# Mutations in a minibinder against bacterial dTTP/UTP pyrophosphatase

Target, bacterial dTTP/UTP pyrophosphatase: MENQLILASSSPRRQELLKQVKIPFTVRIPAVDESLNKTLDPHEKVAQLALLKGRHVMIENEKEVVLAADTIVAFQNRIFEKPENKEEAKEMITALSGKVHEVYTGVVIKSNQKERVFVEKTEVEFWQLHDEEINSYISSDEPYDKAGGYGIQSIGSMFVKGIKGDYYNVVGLPVSWVVRELQKFLVYPDF

Starting binder: MFDEEGYEEFMERNLKRLYEYYEEHDGEITKEDFKRFLEQLDEEDREWYRKNFKSFFPDEEEQ

The predicted pose of the binder on its target:
Amino acid sequence: MENQLILASSSPRRQELLKQVKIPFTVRIPAVDESLNKTLDPHEKVAQLALLKGRHVMIENEKEVVLAADTIVAFQNRIFEKPENKEEAKEMITALSGKVHEVYTGVVIKSNQKERVFVEKTEVEFWQLHDEEINSYISSDEPYDKAGGYGIQSIGSMFVKGIKGDYYNVVGLPVSWVVRELQKFLVYPDF
Amino acid sequence: MFDEEGYEEFMERNLKRLYEYYEEHDGEITKEDFKRFLEQLDEEDREWYRKNFKSFFPDEEEQ
Repeated sequence: MENQLILASSSPRRQELLKQVKIPFTVRIPAVDESLNKTLDPHEKVAQLALLKGRHVMIENEKEVVLAADTIVAFQNRIFEKPENKEEAKEMITALSGKVHEVYTGVVIKSNQKERVFVEKTEVEFWQLHDEEINSYISSDEPYDKAGGYGIQSIGSMFVKGIKGDYYNVVGLPVSWVVRELQKFLVYPDF
Repeated sequence: MFDEEGYEEFMERNLKRLYEYYEEHDGEITKEDFKRFLEQLDEEDREWYRKNFKSFFPDEEEQ
């Protein structure tokens, strides 16, 4: 018996990752105000936001399984959210330059029977960055829909010296762990 | 409805409480676990969960 995956996310990156592993899904976007969550602990915050998103998507029949996620960037236990403008993006990327920071993704998987939450952390090291490359990057569209003001896959990949942990977690979903948890909800890759 | 500050405090309290409950259960909650969680709450908090989480565990409304 197979269940139907509902992705509670508008993130193109999370959709691409699920397509990459051939898991069929439909999108149902939660209407939540994430700005009201003031939690300072990165692990706790990302779990709470993923729970909030997942809980705001209605299960419409017994075969539906909802997947929700939230991703944040943290450095020295400070949370780096999506920058609202170029000045914020520059400040964030400059603060991470030459440092090791953490990316947390909280994942929620729920059915009408149970709900599972887990958090994955990946360490990311940046090269020392020059102002010119930072200025060019923040003038692109890339920073403004991403925690920490950068993306590891596209142009922002040039900032990354190395990682310790799951690369796909930095993209937006720890996909191999998600696949294993989804099996417990009778959701499988179709290949 | 609460004003903005009151709603923010109410939301943070309830999300934190739920997260802590998940941590106590190794990150996994069944329907019965959630029912027990709701029983620990005062009526205002319980009603917020029913309103915002009913699509997940609707049994409370059928009684």

None of these binders has been made or assayed, so every structure and outcome is a prediction.

Trial 1. With p.Lys31Leu and p.Asn52Trp, predicted binding is reduced, and the starting binder remains the reference, the best design so far. Binder Lys31, in helix 2, rests against target Asn112 and Gln113 and shares a backbone hydrogen bond with the latter. Binder Asn52, in helix 3, only grazes target His56. Hydrophobic replacements may suit these polar neighbours poorly, but the variant cannot be placed reliably, and neither mutation is isolated.

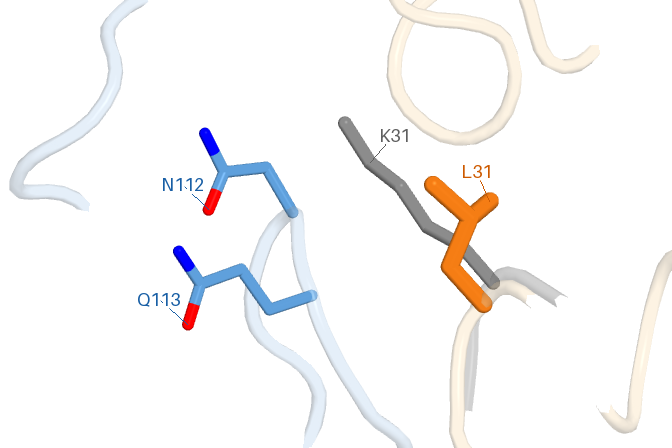
Binder p.Lys31Leu beside target Asn112 and Gln113, with the old side chain gray, the new one orange and target residues blue. Only one of the repeated predictions is pictured each time, with dashes for its possible hydrogen bonds; the text counts only contacts that most of the models share.

Trial 2. p.Tyr19Phe leaves predicted binding essentially unchanged and is not kept. In binder helix 1, Tyr19 hydrogen-bonds to target His43 and lies against Glu44, Ala47 and Gln48. Phenylalanine loses the hydrogen bond but still meets His43, Glu44 and Ala47, while the backbone of binder Gly27 gains a hydrogen bond to target Arg116. The hydroxyl appears dispensable.

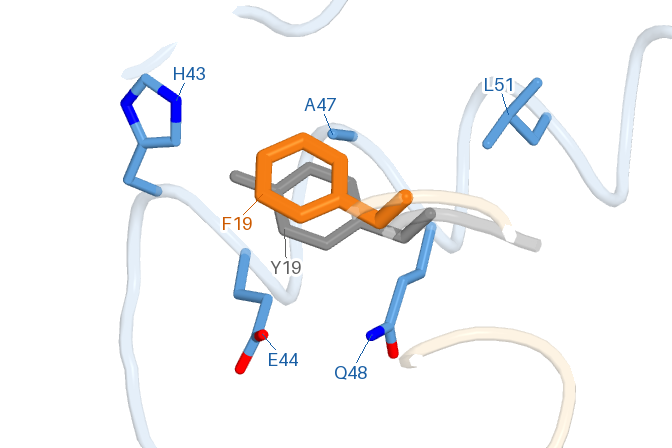
p.Tyr19Phe with target His43, Glu44, Ala47, Gln48 and Leu51.

Trial 3. Together, p.Glu8Arg, p.Glu12Arg and p.Ile29Glu are expected to hurt, and the reference stands. In binder helix 1, Glu8 forms a salt bridge with target Lys38, and Glu12 brushes target Leu36. Binder Ile29, in the strand, pairs backbone to backbone with target Glu115. The mutations could put like charges near both Lys38 and Glu115, although without a dependable model of the variant complex, repulsion is only a possibility.

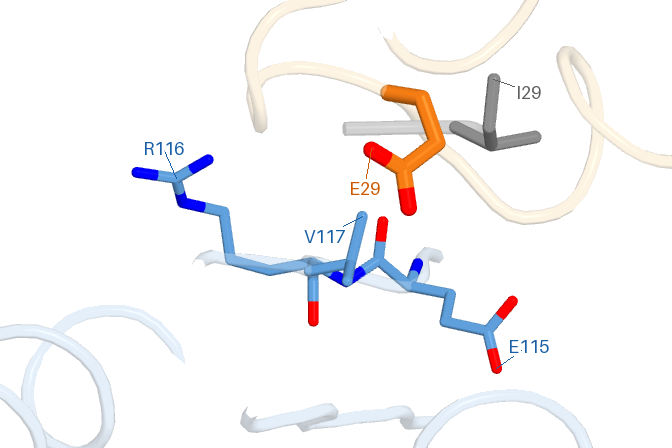
p.Ile29Glu overlaid beside target Glu115, Arg116 and Val117.

Trial 4. The variant with p.Tyr19Lys and p.Phe53Tyr ranks worse and is dropped. Its placement is uncertain. Lysine removes the binder ring that lies along the target helix from His43 to Gln48, while tyrosine adds a hydroxyl to a binder loop residue touching target Arg55. Since phenylalanine is tolerated at position 19, losing the ring is a plausible cause, but either mutation could be responsible.

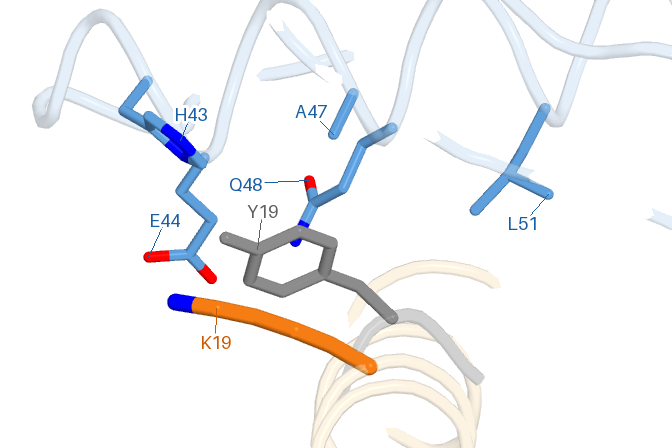
p.Tyr19Lys with target His43, Glu44, Ala47, Gln48 and Leu51.

Trial 5. Combining p.Tyr19Phe, p.Tyr22Ile and p.Phe56Tyr gives a predicted gain and a new reference. Binder Phe19 now also reaches target Leu51 and Val117, hydrophobic residues that Ile22, a helical turn away, covers too. The hydrogen bonds from binder Tyr22 to target Arg55 and Glu115 disappear, but binder loop residue Tyr56 bonds to both, where Phe56 only made packing contacts. This division of polar and nonpolar roles may explain the gain; p.Tyr19Phe alone is not enough.

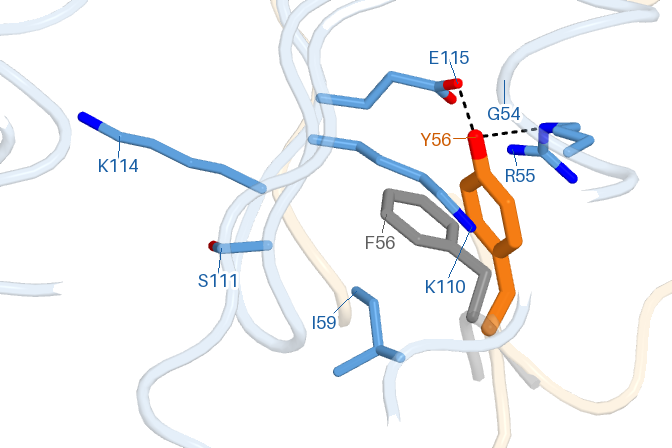
p.Phe56Tyr amid target residues including Arg55, Lys110, Lys114 and Glu115.

Trial 6. With p.Phe53Ser and p.Lys54Pro, predicted binding is improved, and both are carried forward. Binder Phe53 leans on target Arg55 and His56, whereas Ser53 has no lasting target contact in this model, and neither does the old or new residue at 54. The contacts do not explain the gain, though proline may stiffen this loop in a useful shape.

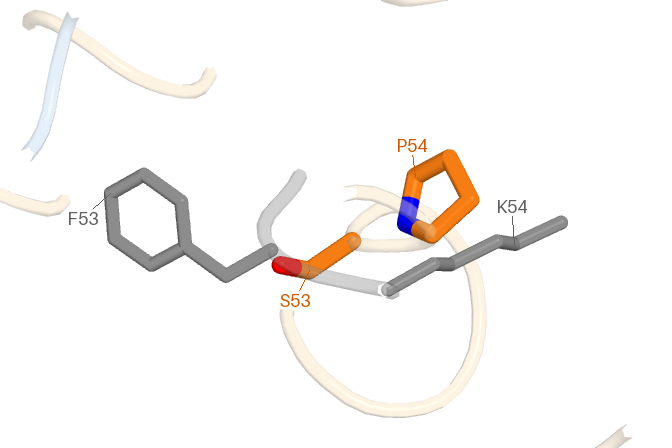
p.Phe53Ser and p.Lys54Pro, with no target residue near enough to draw.

Trial 7. The set p.Phe2Lys, p.Tyr7Ala and p.Phe57Ile ranks about level with the reference and is not adopted. Near the binder's N terminus, position 2 loses target Met58 and position 7 loses target Arg55. Binder loop residue Phe57 spans target Asn112 to Lys114, while isoleucine scarcely reaches Asn112. These rings seem to contribute little, although new packing between binder Glu28 and target Lys114 may compensate.

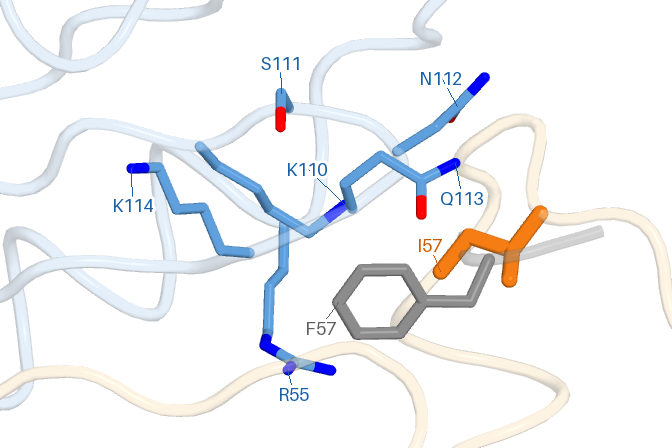
p.Phe57Ile with target Arg55 and Lys110 through Lys114.

Trial 8. p.Ile22Phe makes no clear difference to predicted binding, so isoleucine stays. The larger helix 1 side chain keeps target Leu51 and Val117 and extends to Glu115 and Arg116. Covering the hydrophobic pair, which either residue does, may be all that is useful here.

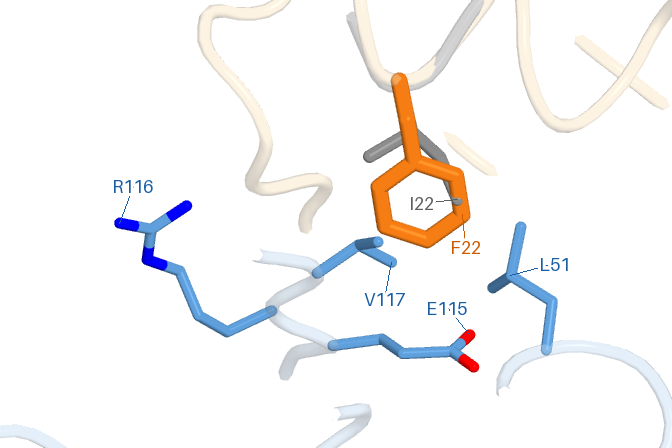
p.Ile22Phe with target Leu51, Glu115, Arg116 and Val117.

Trial 9. p.Phe57Asn is predicted to be roughly neutral and is not retained. Asparagine gives up the ring's contacts with target Asn112, Gln113 and Lys114, and binder Tyr56 stops packing against target Arg55. In agreement with trial 7, the binder does not appear to need an aromatic residue at 57.

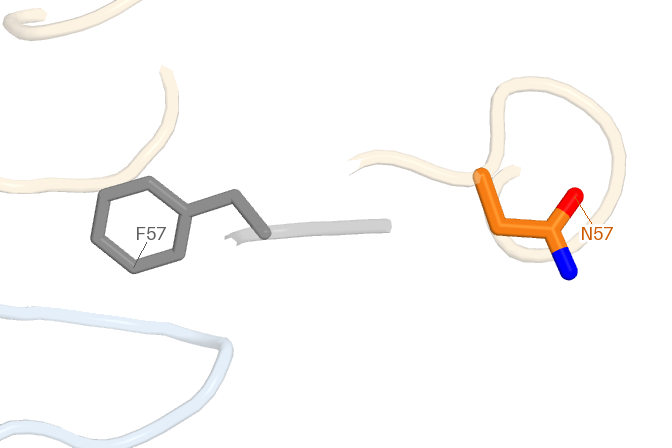
p.Phe57Asn, with no target residue within drawing distance.

Trial 10. p.Glu8Lys, p.Gly27Asn and p.Glu28Ile bring a large predicted loss and are discarded. In the reference, binder Glu8 only skims target Val32 and His56. The backbone of binder Gly27 hydrogen-bonds to target Arg116 and Val117, and binder Glu28 lies against Arg116 and forms a salt bridge with target Lys114. The variant has no reliable bound arrangement. Replacing the flexible glycine may distort the strand pairing, and isoleucine cannot form the salt bridge, but the individual effects are unresolved.

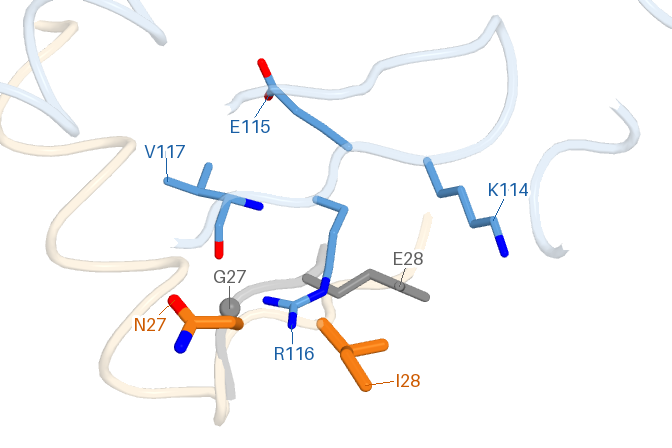
p.Gly27Asn and p.Glu28Ile overlaid beside target Lys114 through Val117.

Trial 11. p.Ile29Phe yields a far poorer predicted binder, and the reference is kept. Binder Ile29 shares a backbone hydrogen bond with target Glu115, which phenylalanine could in principle also make, yet the variant cannot be docked with confidence. Isoleucine is β-branched and favors strands, so a bulky ring may disturb the local shape or packing that supports this pairing.

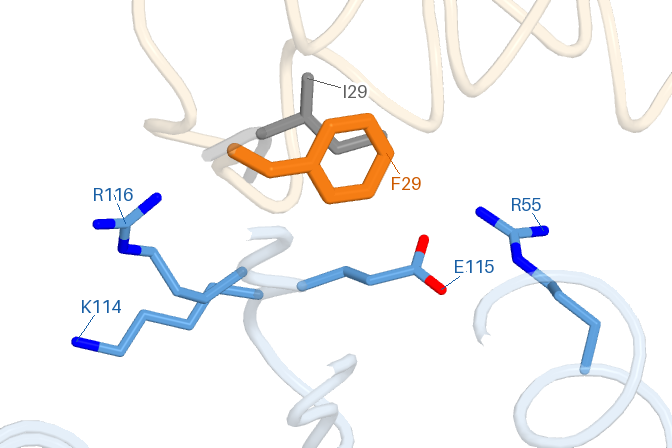
p.Ile29Phe overlaid beside target Arg55, Lys114, Glu115 and Arg116.

Trial 12. p.Phe10Leu is expected to help and joins the reference. Neither side chain at this helix 1 position makes persistent contact with the target. Elsewhere, binder Ser55 gains a hydrogen bond to the backbone of target Ile59. The benefit is presumably indirect, perhaps through a change in how the binder packs against itself.

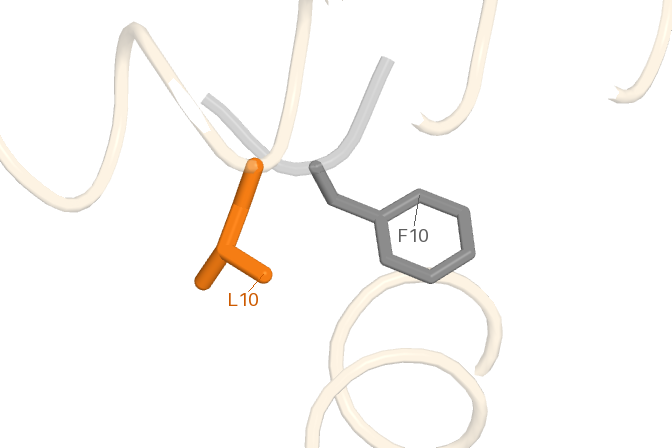
p.Phe10Leu, with no target residue close enough to show.

Trial 13. With p.Glu20Ala, p.Glu23Lys and p.Tyr49Phe, the design ranks better and becomes the reference. In binder helix 1, Glu23 hardly touches target Val117, whereas Lys23 forms a salt bridge with target Glu44, replacing the one from binder Lys16. Binder position 20 stays out of steady contact, position 49 still just grazes target Arg55, and binder Trp48 gains contact with target Leu52. A more positive helix near Glu44 is a reasonable explanation, though no mutation is tested separately.

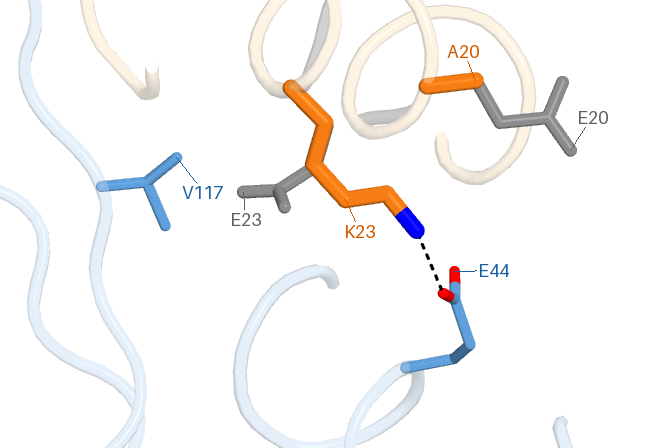
p.Glu23Lys and p.Glu20Ala with target Glu44 and Val117.

Trial 14. p.Leu15Ile reduces predicted binding, so leucine stays. Binder Leu15 sits against target Gln48 and Leu52, and isoleucine keeps both and adds Leu51. Other contacts appear too, but binder Phe19, Glu28 and Trp48 lose their packing with target His43, Lys114 and Leu52, respectively. A β-branched residue may fit helix 1 less well and shift the surrounding interface.

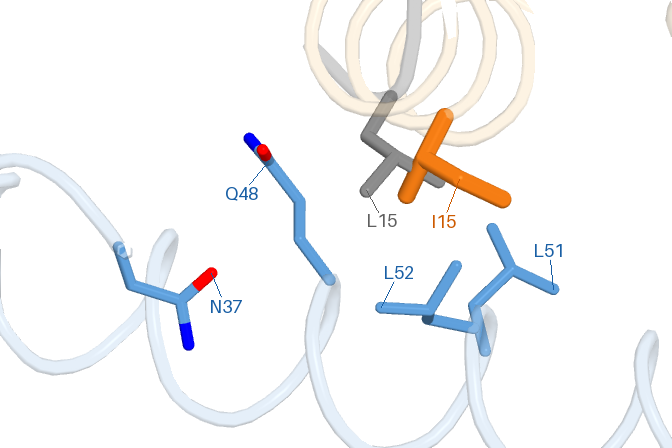
p.Leu15Ile with target Asn37, Gln48, Leu51 and Leu52.

Trial 15. After p.Phe49Met, predicted binding is about the same, and the reference holds. Both side chains, in binder helix 3, only brush target Arg55. Binder Asn52 and Pro54 gain packing contacts, while binder Trp48 loses target Leu52 and the hydrogen bonds to target His56 and Ile59 disappear. These changes may roughly cancel.

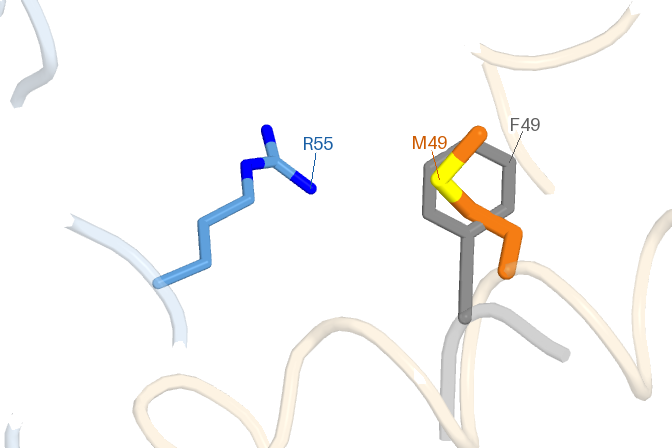
p.Phe49Met with target Arg55.

The best design carries the mutations of trials 5, 6, 12 and 13. It ranks far better than the starting binder, and its interface is predicted with confidence.

Final binder: MFDEEGYEELMERNLKRLFAYIKEHDGEITKEDFKRFLEQLDEEDREWFRKNSPSYFPDEEEQ

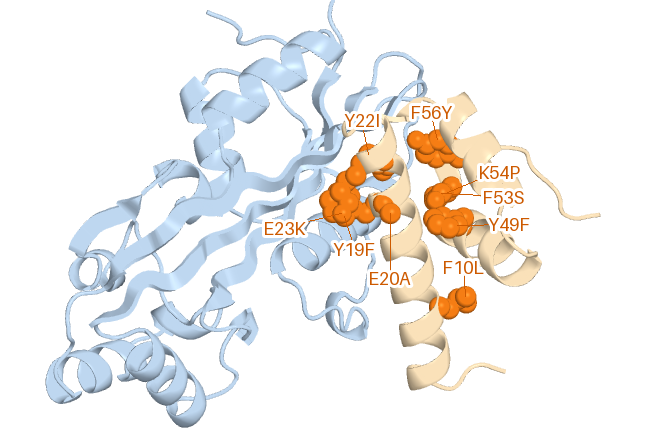
The final complex, with the target pale blue, the binder pale orange and side chains that differ from the start as orange spheres.

The predictions favor a hydrophobic face on binder helix 1. Met11, Leu15, Leu18, Phe19 and Ile22 together cover the target surface around Ala47, Leu51, Leu52 and Val117. Binder position 15 prefers leucine to isoleucine, 19 accepts phenylalanine or tyrosine, and 22 accepts isoleucine or phenylalanine. A nearby lysine, here at 23, complements target Glu44.

They also favor backbone pairing from binder Gly27, Ile29 and Lys31 to target Val117, Glu115 and Gln113, with an acidic residue at binder 28 facing target Lys114. Binder Phe34 and Tyr56 supply rings against target Arg55, and binder Trp48 covers target Leu52. Small polar binder residues Asn52, Ser53 and Ser55 hydrogen-bond to target His56, Arg55 and the Ile59 backbone, while binder Pro54 meets target Met58. Binder positions 2, 7 and 57 appear permissive.

The clearest things to avoid in the binder are phenylalanine at 29 and isoleucine at 15. On the weaker evidence of combined mutations, the predictions also disfavor a charge at 19 or 29 and the replacement of Gly27 and Glu28.